# Following a minibinder through substitutions against a DUF1878 protein

The target was a DUF1878 domain-containing protein from Bacillaceae, possibly represented here by a single domain. The starting design was an 88-residue minibinder.

Target: MESIEQKLERLEFYQTLLLKMIGTSQYPFFRLIMEKQLSKQDIEQFYALCDRLSDELKEQKADKFVYFYPLFQKFKESLHEKLQPAEVIAACLQQGLYPDLMKALKRNL

Starting design: SEIERQIAEAQSGSSDLEVVRRLYRLAEESLARAEKAMDNWMRVVFDRQDKKATLDEVKRAKAVWLFYRGNLKLVLKALREAEEKAAQ

The predicted pose of the binder on its target:
Amino acid sequence: MESIEQKLERLEFYQTLLLKMIGTSQYPFFRLIMEKQLSKQDIEQFYALCDRLSDELKEQKADKFVYFYPLFQKFKESLHEKLQPAEVIAACLQQGLYPDLMKALKRNL
Amino acid sequence: SEIERQIAEAQSGSSDLEVVRRLYRLAEESLARAEKAMDNWMRVVFDRQDKKATLDEVKRAKAVWLFYRGNLKLVLKALREAEEKAAQ
């Protein structure tokens, strides 16, 4: 349960996202975050997951073979419970976040 | 301002603990208004990306959020001060 202060912190985080979204670019990932009521910490954990899996993908490409299903399973098992893999992968691709990783993950949708 | 009047009214409580309780309730009410204002600002920004809202509508929704965020911050400051006094 979020305290009043934690709820304010989450809303102020949303303010920072909304200010970025007033431009002409589409921001489907930021929109998804706010629709699912995720916190800044939840998103930092998501970025950390994507960073780790991106490193794994880089290592597999250096070995000249990518094991797409195990990579996808790690993503799915670690993803926040409110997020659906297909929805998140699509939002990230449309917003240009982690494009190499998301393309690799998309193969198992 | 109306929020300052409400804070002063809460601060007139019969004990330090009653002041804290009143300010906490006011903070909950102020948060609810701030949440509604944020929900509306989100909706208007999403509508603008879908070409269903104007930039002026976005600016007005932002201003309403900033107003209620300011109210909530004033109440939380008063609440923290009351909690410190009650703990002495």

All structures here are models, and every verdict on binding is a prediction drawn from them, not a measurement.

The binder met the target with its second and third helices. Along helix 2, Y24 and L31 rested against the target's I4, while M38, W41, M42, V45 and F46 covered a largely nonpolar patch including the target's L11, Y14, L18, L19, M21 and M34. Beyond these, the binder's D50 formed a salt bridge with the target's R31. Helix 3 ran alongside, with W65 and R69 hydrogen-bonding to the target's Q15, and K73 and R80 pairing with the target's E12 and E5.

Each step made several substitutions in the baseline, the best design up to that point, and was compared with it.

## 1. W41F + D50E + K62L

The binder's W41 lay against the target's Q15, L18 and L19, D50 paired with the target's R31, and K62 leaned on the target's L19. Computed binding was about unchanged, and the baseline stayed.

F41 reached only the target's L18, but E50 kept the salt bridge and L62 still met L19. Preserving an aromatic ring, a negative charge and a nonpolar contact may have been enough.

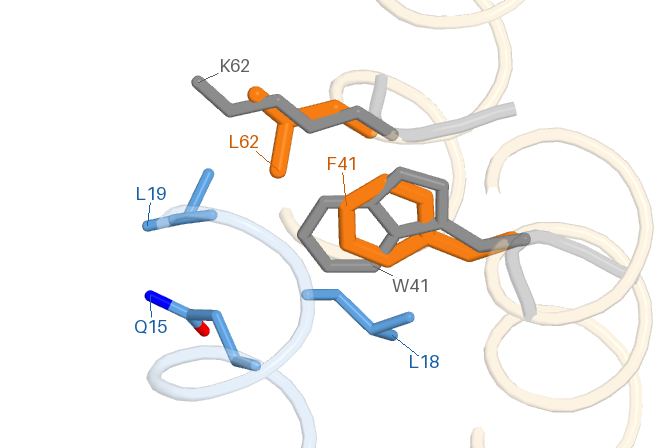
W41F and K62L near the target's Q15, L18 and L19, with old side chains in gray, new ones in orange and target residues in blue. Each close-up shows one of several predicted models, with close polar atoms joined by dashes; only those that persist from model to model count as bonds in the text.

## 2. E35D + R69E + K73R

The binder's E35 only grazed the target's K7 and L11. R69 touched the target's E12 and hydrogen-bonded to its Q15, and K73 paired with that same glutamate. The variant was a better predicted binder and became the baseline.

The shorter D35 settled against the target's K7 in a salt bridge, and R73 kept the pairing with E12. E69, however, put a negative charge near E12, which is normally repulsive. The new salt bridge may have helped offset this, though the contributions could not be separated.

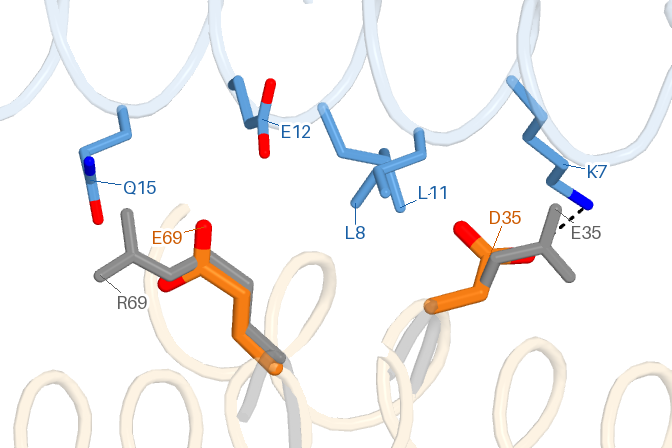
R69E and E35D with the target's K7, L8, L11, E12 and Q15.

## 3. Y24W + A27K

The binder's Y24 rested on the target's I4, which A27 hardly reached. This pair outperformed the baseline in silico and was carried forward, along with the substitutions from step 2.

W24 had no consistent contact, while K27 now lay against the target's I4, plausibly through the hydrocarbon stretch of its side chain. Elsewhere, the binder's E69 no longer sat close to the target's E12, and L72 loosened from the target's L8. Relief of charge repulsion may have contributed.

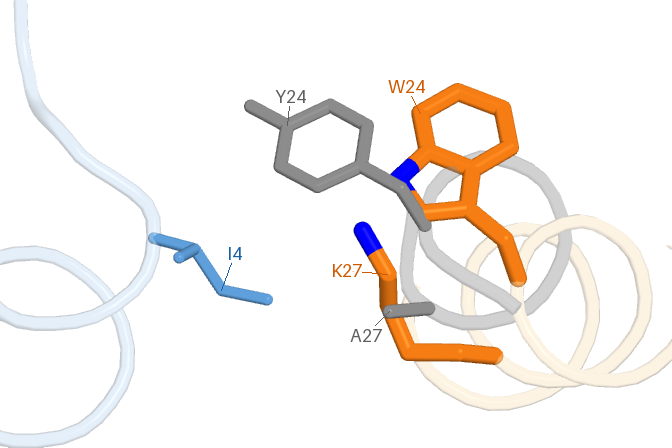
A27K and Y24W beside the target's I4.

## 4. R48W + W65Y

The binder's R48 skimmed the target's I22, G23 and T24, while W65 covered the target's L11 and hydrogen-bonded to its Q15. Computed binding went down sharply, so the baseline stood.

Y65 scarcely reached either partner. The binder's W48 and V58 gained contact with the target's I22, and D35 added a salt bridge to the target's R10. Those gains apparently could not replace tryptophan's combination of a broad ring and a well-placed hydrogen-bond donor.

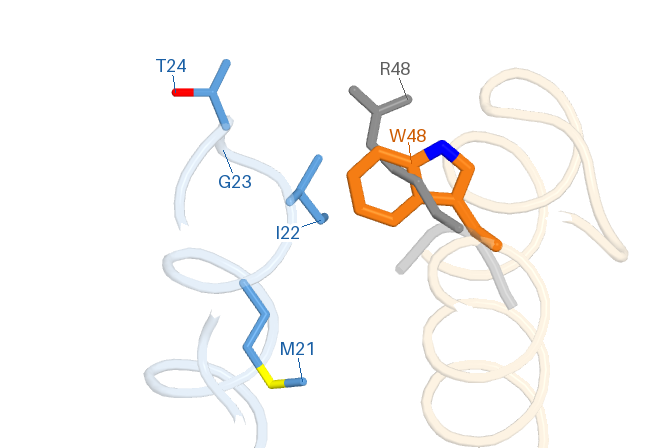
R48W beside the target's M21, I22, G23 and T24.

## 5. D35S + F46L + L55F

The binder's D35 paired with the target's K7, F46 spanned the target's M21, R31, M34 and E35, and L55 brushed the target's I22. The variant was predicted to bind worse and was set aside.

S35 hydrogen-bonded to the target's K7, L46 touched only the target's R31, and F55 found no lasting partner. The binder's D50 also lost its salt bridge, and E69 again approached the target's E12. Reduced coverage at position 46 was one plausible cause.

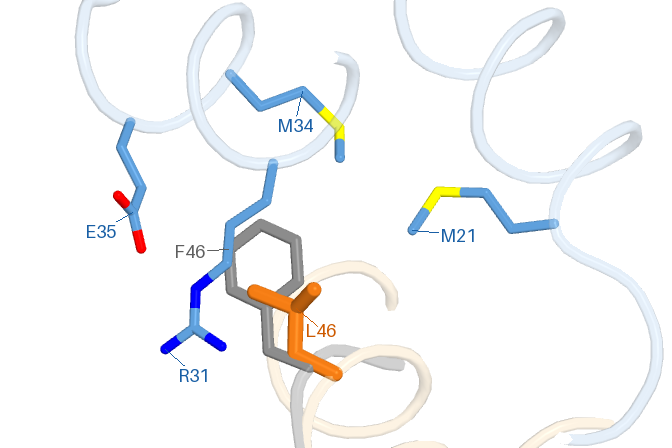
F46L among the target's M21, R31, M34 and E35.

## 6. L31V + M38Q + L76I

The binder's L31 touched the target's I4, M38 nestled among the target's L11, Y14, Q15 and L18, and L76 grazed the target's L8. The combination was computed to be strongly unfavorable, leaving the baseline in place.

The complex could not be modeled reliably, so new contacts were unknown. Glutamine may have been too polar for methionine's largely nonpolar surroundings, and both valine and isoleucine favor helices less than leucine does.

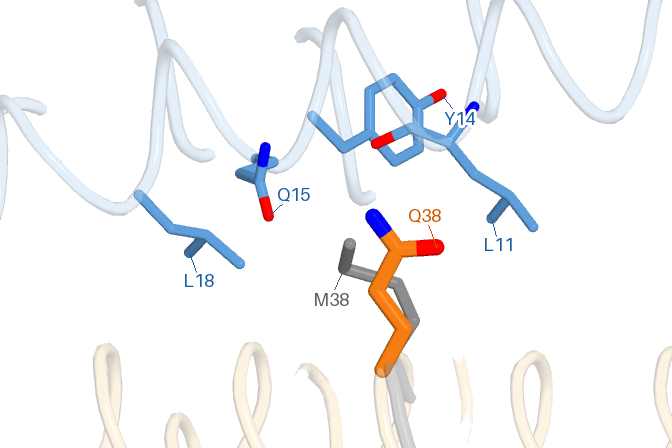
M38Q, overlaid on the baseline pose, with the target's L11, Y14, Q15 and L18.

## 7. M38V + Q49N

The binder's M38 reached across the target's L11, Y14, Q15 and L18, and Q49 made a backbone hydrogen bond with the target's Q26. This was a much poorer predicted binder and was dropped.

V38 retained only the target's L11, while N49 lay against the target's T24 and S25 without the hydrogen bond. The binder's V58 gained the target's I22, and E69 drew near its E12. Both replacements were shorter, suggesting that reach mattered.

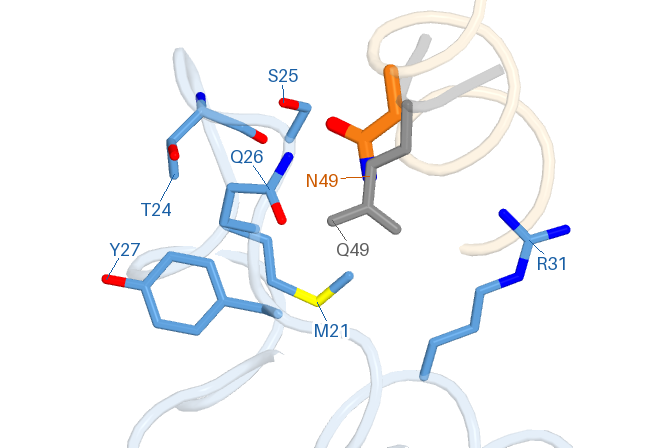
Q49N near the target's M21, T24, S25, Q26, Y27 and R31.

## 8. L31Q + W65F

The binder's L31 met the target's I4, and W65 engaged the target's L11 and Q15. The variant underperformed badly in silico and was not kept.

No trustworthy binding geometry emerged. Phenylalanine cannot donate tryptophan's hydrogen bond, which echoed the loss in step 4, but making position 31 polar could also have been costly.

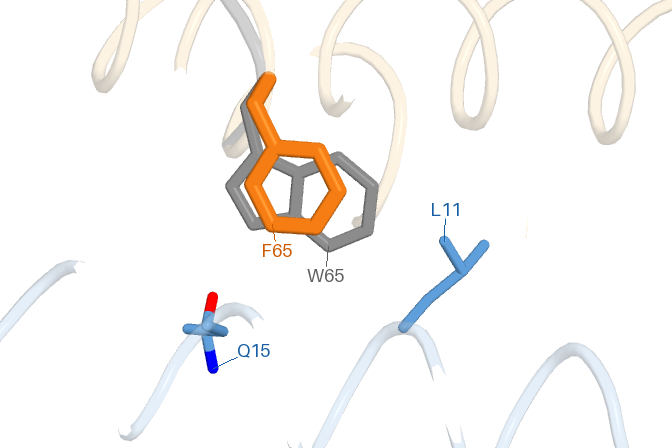
W65F, overlaid on the baseline pose, with the target's L11 and Q15.

## 9. L31K + F46Y + K62I

The binder's L31 and K62 leaned on the target's I4 and L19, respectively, and F46 sat among the target's M21, R31, M34 and E35. Computed binding fell steeply, and the baseline remained.

The binder's placement was uncertain. A charge at position 31 or an added hydroxyl at 46 may have disturbed nonpolar packing.

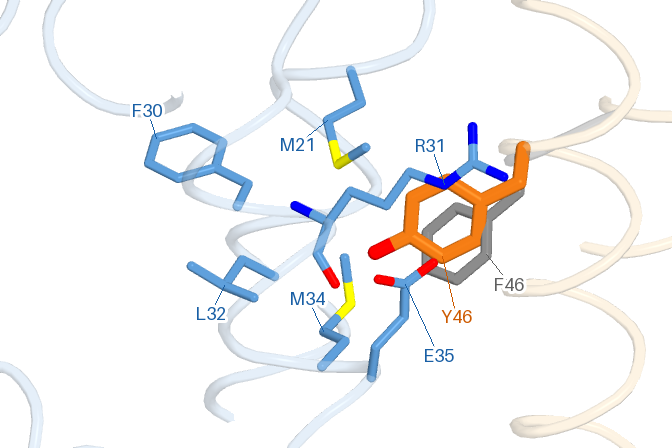
F46Y, overlaid on the baseline pose, with the target's M21, F30, R31, L32, M34 and E35.

## 10. L31F + R73E

The binder's L31 contacted the target's I4, whereas R73 no longer had a regular partner in this baseline. Predicted to bind far worse, the variant was discarded.

It yielded no dependable pose. Phenylalanine kept position 31 nonpolar but may have been the wrong shape, and E73 added negative charge near the binder's own E69.

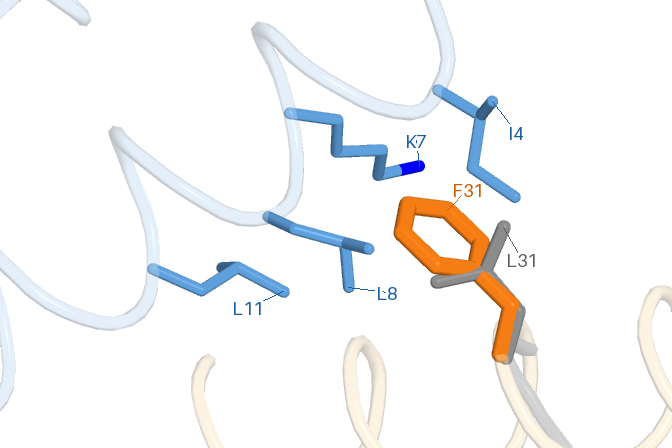
L31F, overlaid on the baseline pose, with the target's I4, K7, L8 and L11.

## 11. M38Q + L76F

The binder's M38 lay amid the target's L11, Y14, Q15 and L18, while L76 only brushed the target's L8. The pair was computed to be highly unfavorable and was not adopted.

Again the interface was unresolved. Three different variants lacking M38 had now fared poorly, suggesting a need for its long, flexible, nonpolar side chain, although it was never replaced alone.

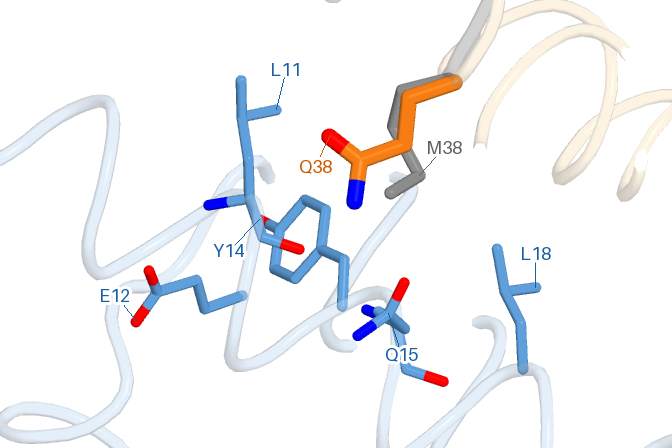
M38Q, overlaid on the baseline pose, with the target's L11, E12, Y14, Q15 and L18.

## 12. R48K + R73Y

The binder's R48 lightly touched the target's I22, G23 and T24, and R73 made no persistent contact. The result was a far poorer predicted binder, so the baseline held.

No reliable complex was obtained. The sparse contacts of these two arginines did not explain the loss.

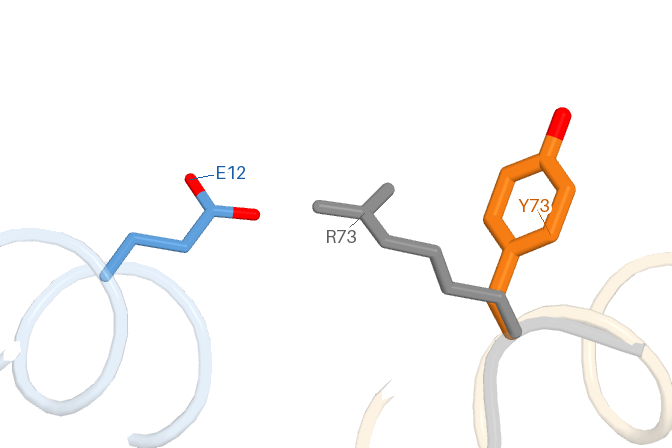
R73Y, overlaid on the baseline pose, with the target's E12.

## 13. D50Q + L72R

The binder's D50 paired with the target's R31, and L72 grazed the target's L8. Computed binding dropped heavily, and neither substitution was retained.

The model left the binder's position unsettled. Neutral glutamine cannot form a salt bridge, unlike the glutamate tolerated in step 1, and arginine may have been a poor neighbor for the target's leucine.

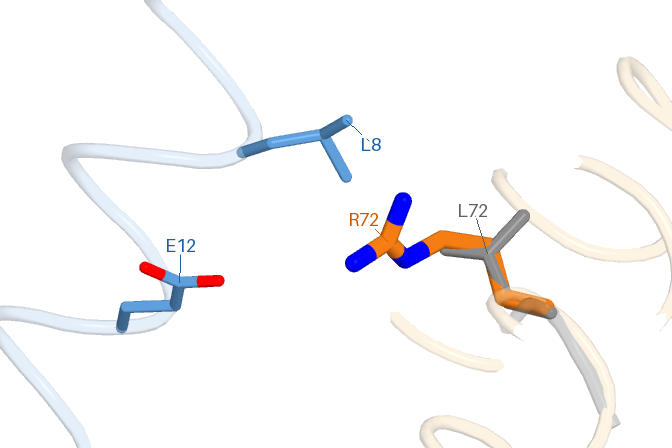
L72R, overlaid on the baseline pose, with the target's L8 and E12.

## 14. L31M + Q49D + L55V

The binder's L31 touched the target's I4, Q49 made its backbone hydrogen bond with the target's Q26, and L55 skimmed the target's I22. In silico, the variant greatly underperformed the baseline, which was kept.

There was no credible pose to inspect. Aspartate, like asparagine in step 7, may have been too short for the hydrogen bond, though the other substitutions could share the blame.

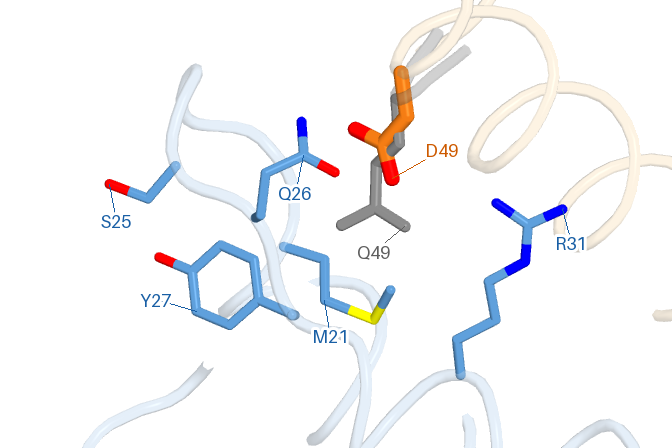
Q49D, overlaid on the baseline pose, with the target's M21, S25, Q26, Y27 and R31.

## 15. W41G + F46M

The binder's W41 covered the target's Q15, L18 and L19, and F46 covered the target's M21, R31, M34 and E35. This design was predicted to bind much worse and went no further.

Its docking was uncertain. Removing both rings probably stripped away much of the packing surface, and glycine also tends to destabilize helices.

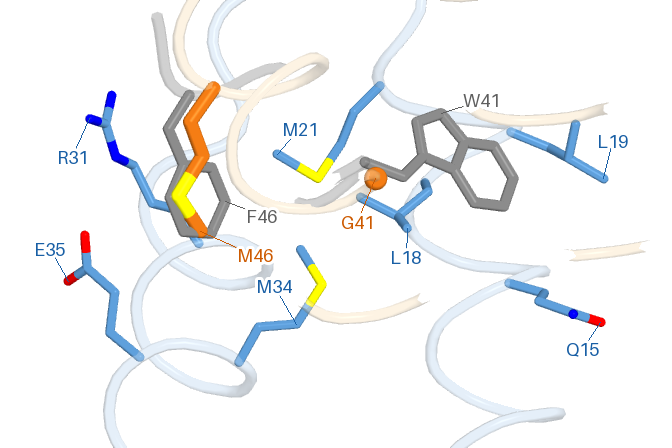
F46M and W41G with the target's Q15, L18, L19, M21, R31, M34 and E35.

## 16. D50S + L76F

The binder's D50 formed the salt bridge to the target's R31, while L76 sat at the fringe of the target's L8. Computed binding went down markedly, and the baseline was unchanged.

No convincing arrangement was found. Losing the charge at position 50 fitted step 13, but L76F had also appeared in step 11, so either could have been responsible.

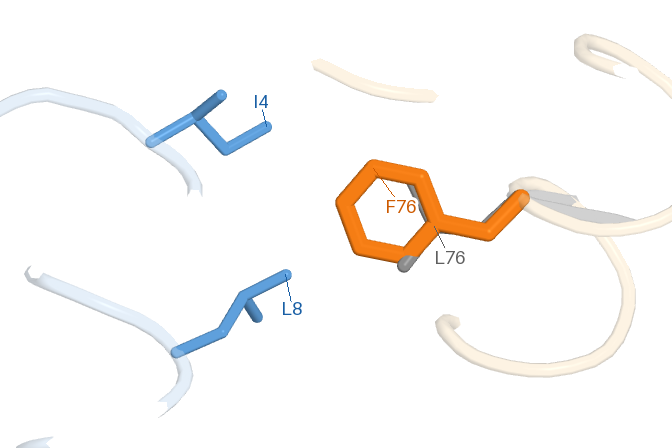
L76F, overlaid on the baseline pose, with the target's I4 and L8.

## 17. K27Q + L31Y + L76W

The binder's K27 and L31 both rested against the target's I4, and L76 lightly met the target's L8. Together these substitutions were computed to be very unfavorable and were rejected.

New contacts could not be assigned. Large rings may have crowded this end of the interface, although smaller replacements at positions 31 and 76 had accompanied losses too.

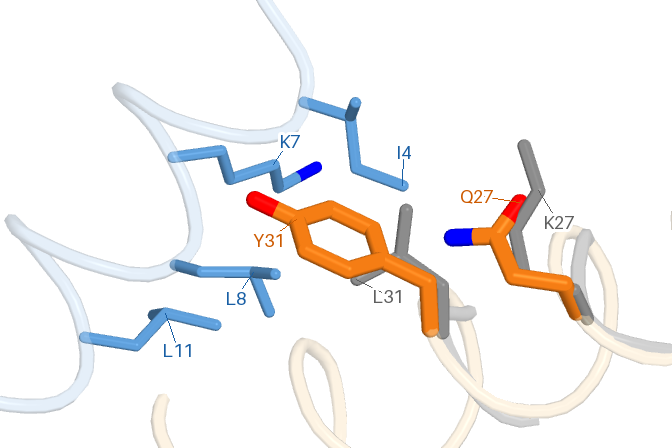
L31Y and K27Q, overlaid on the baseline pose, with the target's I4, K7, L8 and L11.

## 18. D35F + L72R + R73S

The binder's D35 paired with the target's K7, L72 brushed the target's L8, and R73 had no stable partner. A much poorer predicted binder resulted, and the baseline stayed.

The pose was too uncertain to interpret. Phenylalanine may have fitted badly beside the target's lysine, but positions 72 and 73 had also been changed in earlier poor variants.

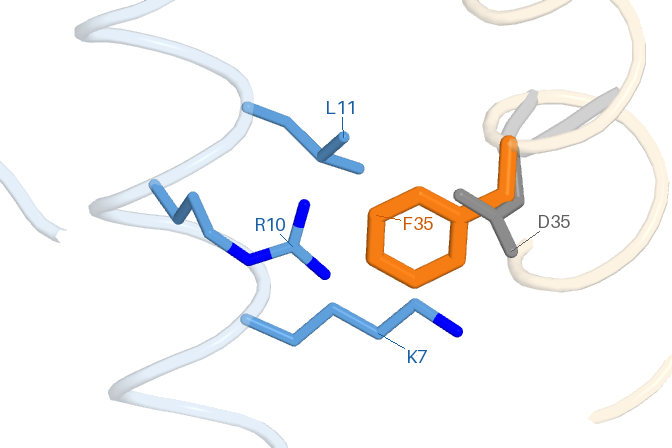
D35F, overlaid on the baseline pose, with the target's K7, R10 and L11.

## 19. D35G + R48L

The binder's D35 held its salt bridge to the target's K7, and R48 skimmed the target's I22, G23 and T24. The variant was predicted to bind about as well as the baseline, which it did not replace.

G35 made no sustained contact, and L48 just reached the target's I22. The binder's M38 lost the target's L18, and E69 moved near its E12. The contacts did not explain the even result, but it suggested that the K7 salt bridge was dispensable, at least alongside L48.

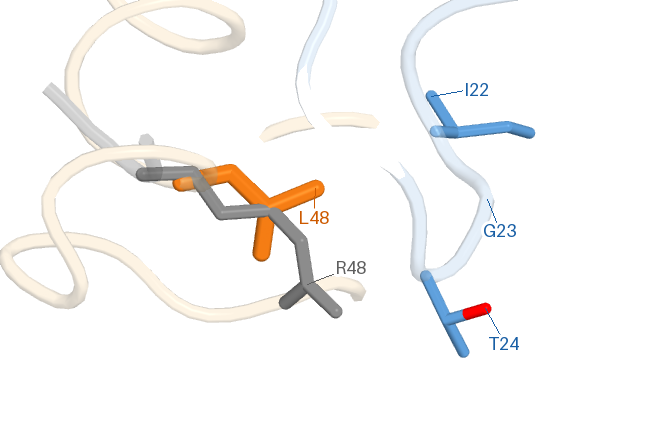
R48L beside the target's I22, G23 and T24.

## The best design and what this target wants

The best design came from step 3 and carried Y24W + A27K + E35D + R69E + K73R. It was a far better predicted binder than the starting design, with a confidently modeled interface.

Final design: SEIERQIAEAQSGSSDLEVVRRLWRLKEESLARADKAMDNWMRVVFDRQDKKATLDEVKRAKAVWLFYEGNLRLVLKALREAEEKAAQ

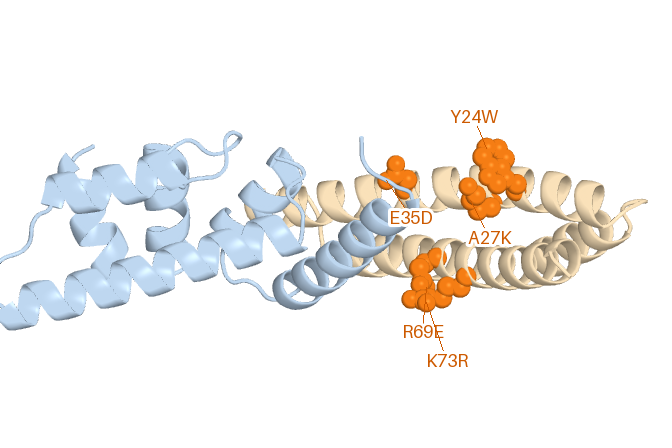
The whole final complex, with the target in pale blue, the binder in pale orange and side chains differing from the start as orange spheres.

Because substitutions always came in groups, the preferences at individual positions remain inferences. The predictions favor a nonpolar core on the binder's helix 2: a long, flexible M38 across the target's L11, Y14, Q15 and L18, an aromatic ring at 41 against the target's L18, and F46 over the target's M21, R31 and M34. The binder's M42 and V45 completed this surface but were never varied. On helix 3, the predictions favor W65, which both covered the target's L11 and hydrogen-bonded to its Q15, while either lysine or leucine at 62 could meet the target's L19.

Around that core, they favor the binder's K27 and L31 against the target's I4, a glutamine at 49 long enough to reach the target's Q26, and an acidic residue at 50 facing the target's R31. The binder's D35 complemented the target's K7 but appeared less essential.

The predictions argue against shrinking the binder's M38, F46 or W65, putting glycine at 41, or neutralizing position 50. Every replacement of the binder's L31, L72 or L76, and of R73 once installed, also came with a large predicted loss, so even residues with little target contact should not be assumed free to change.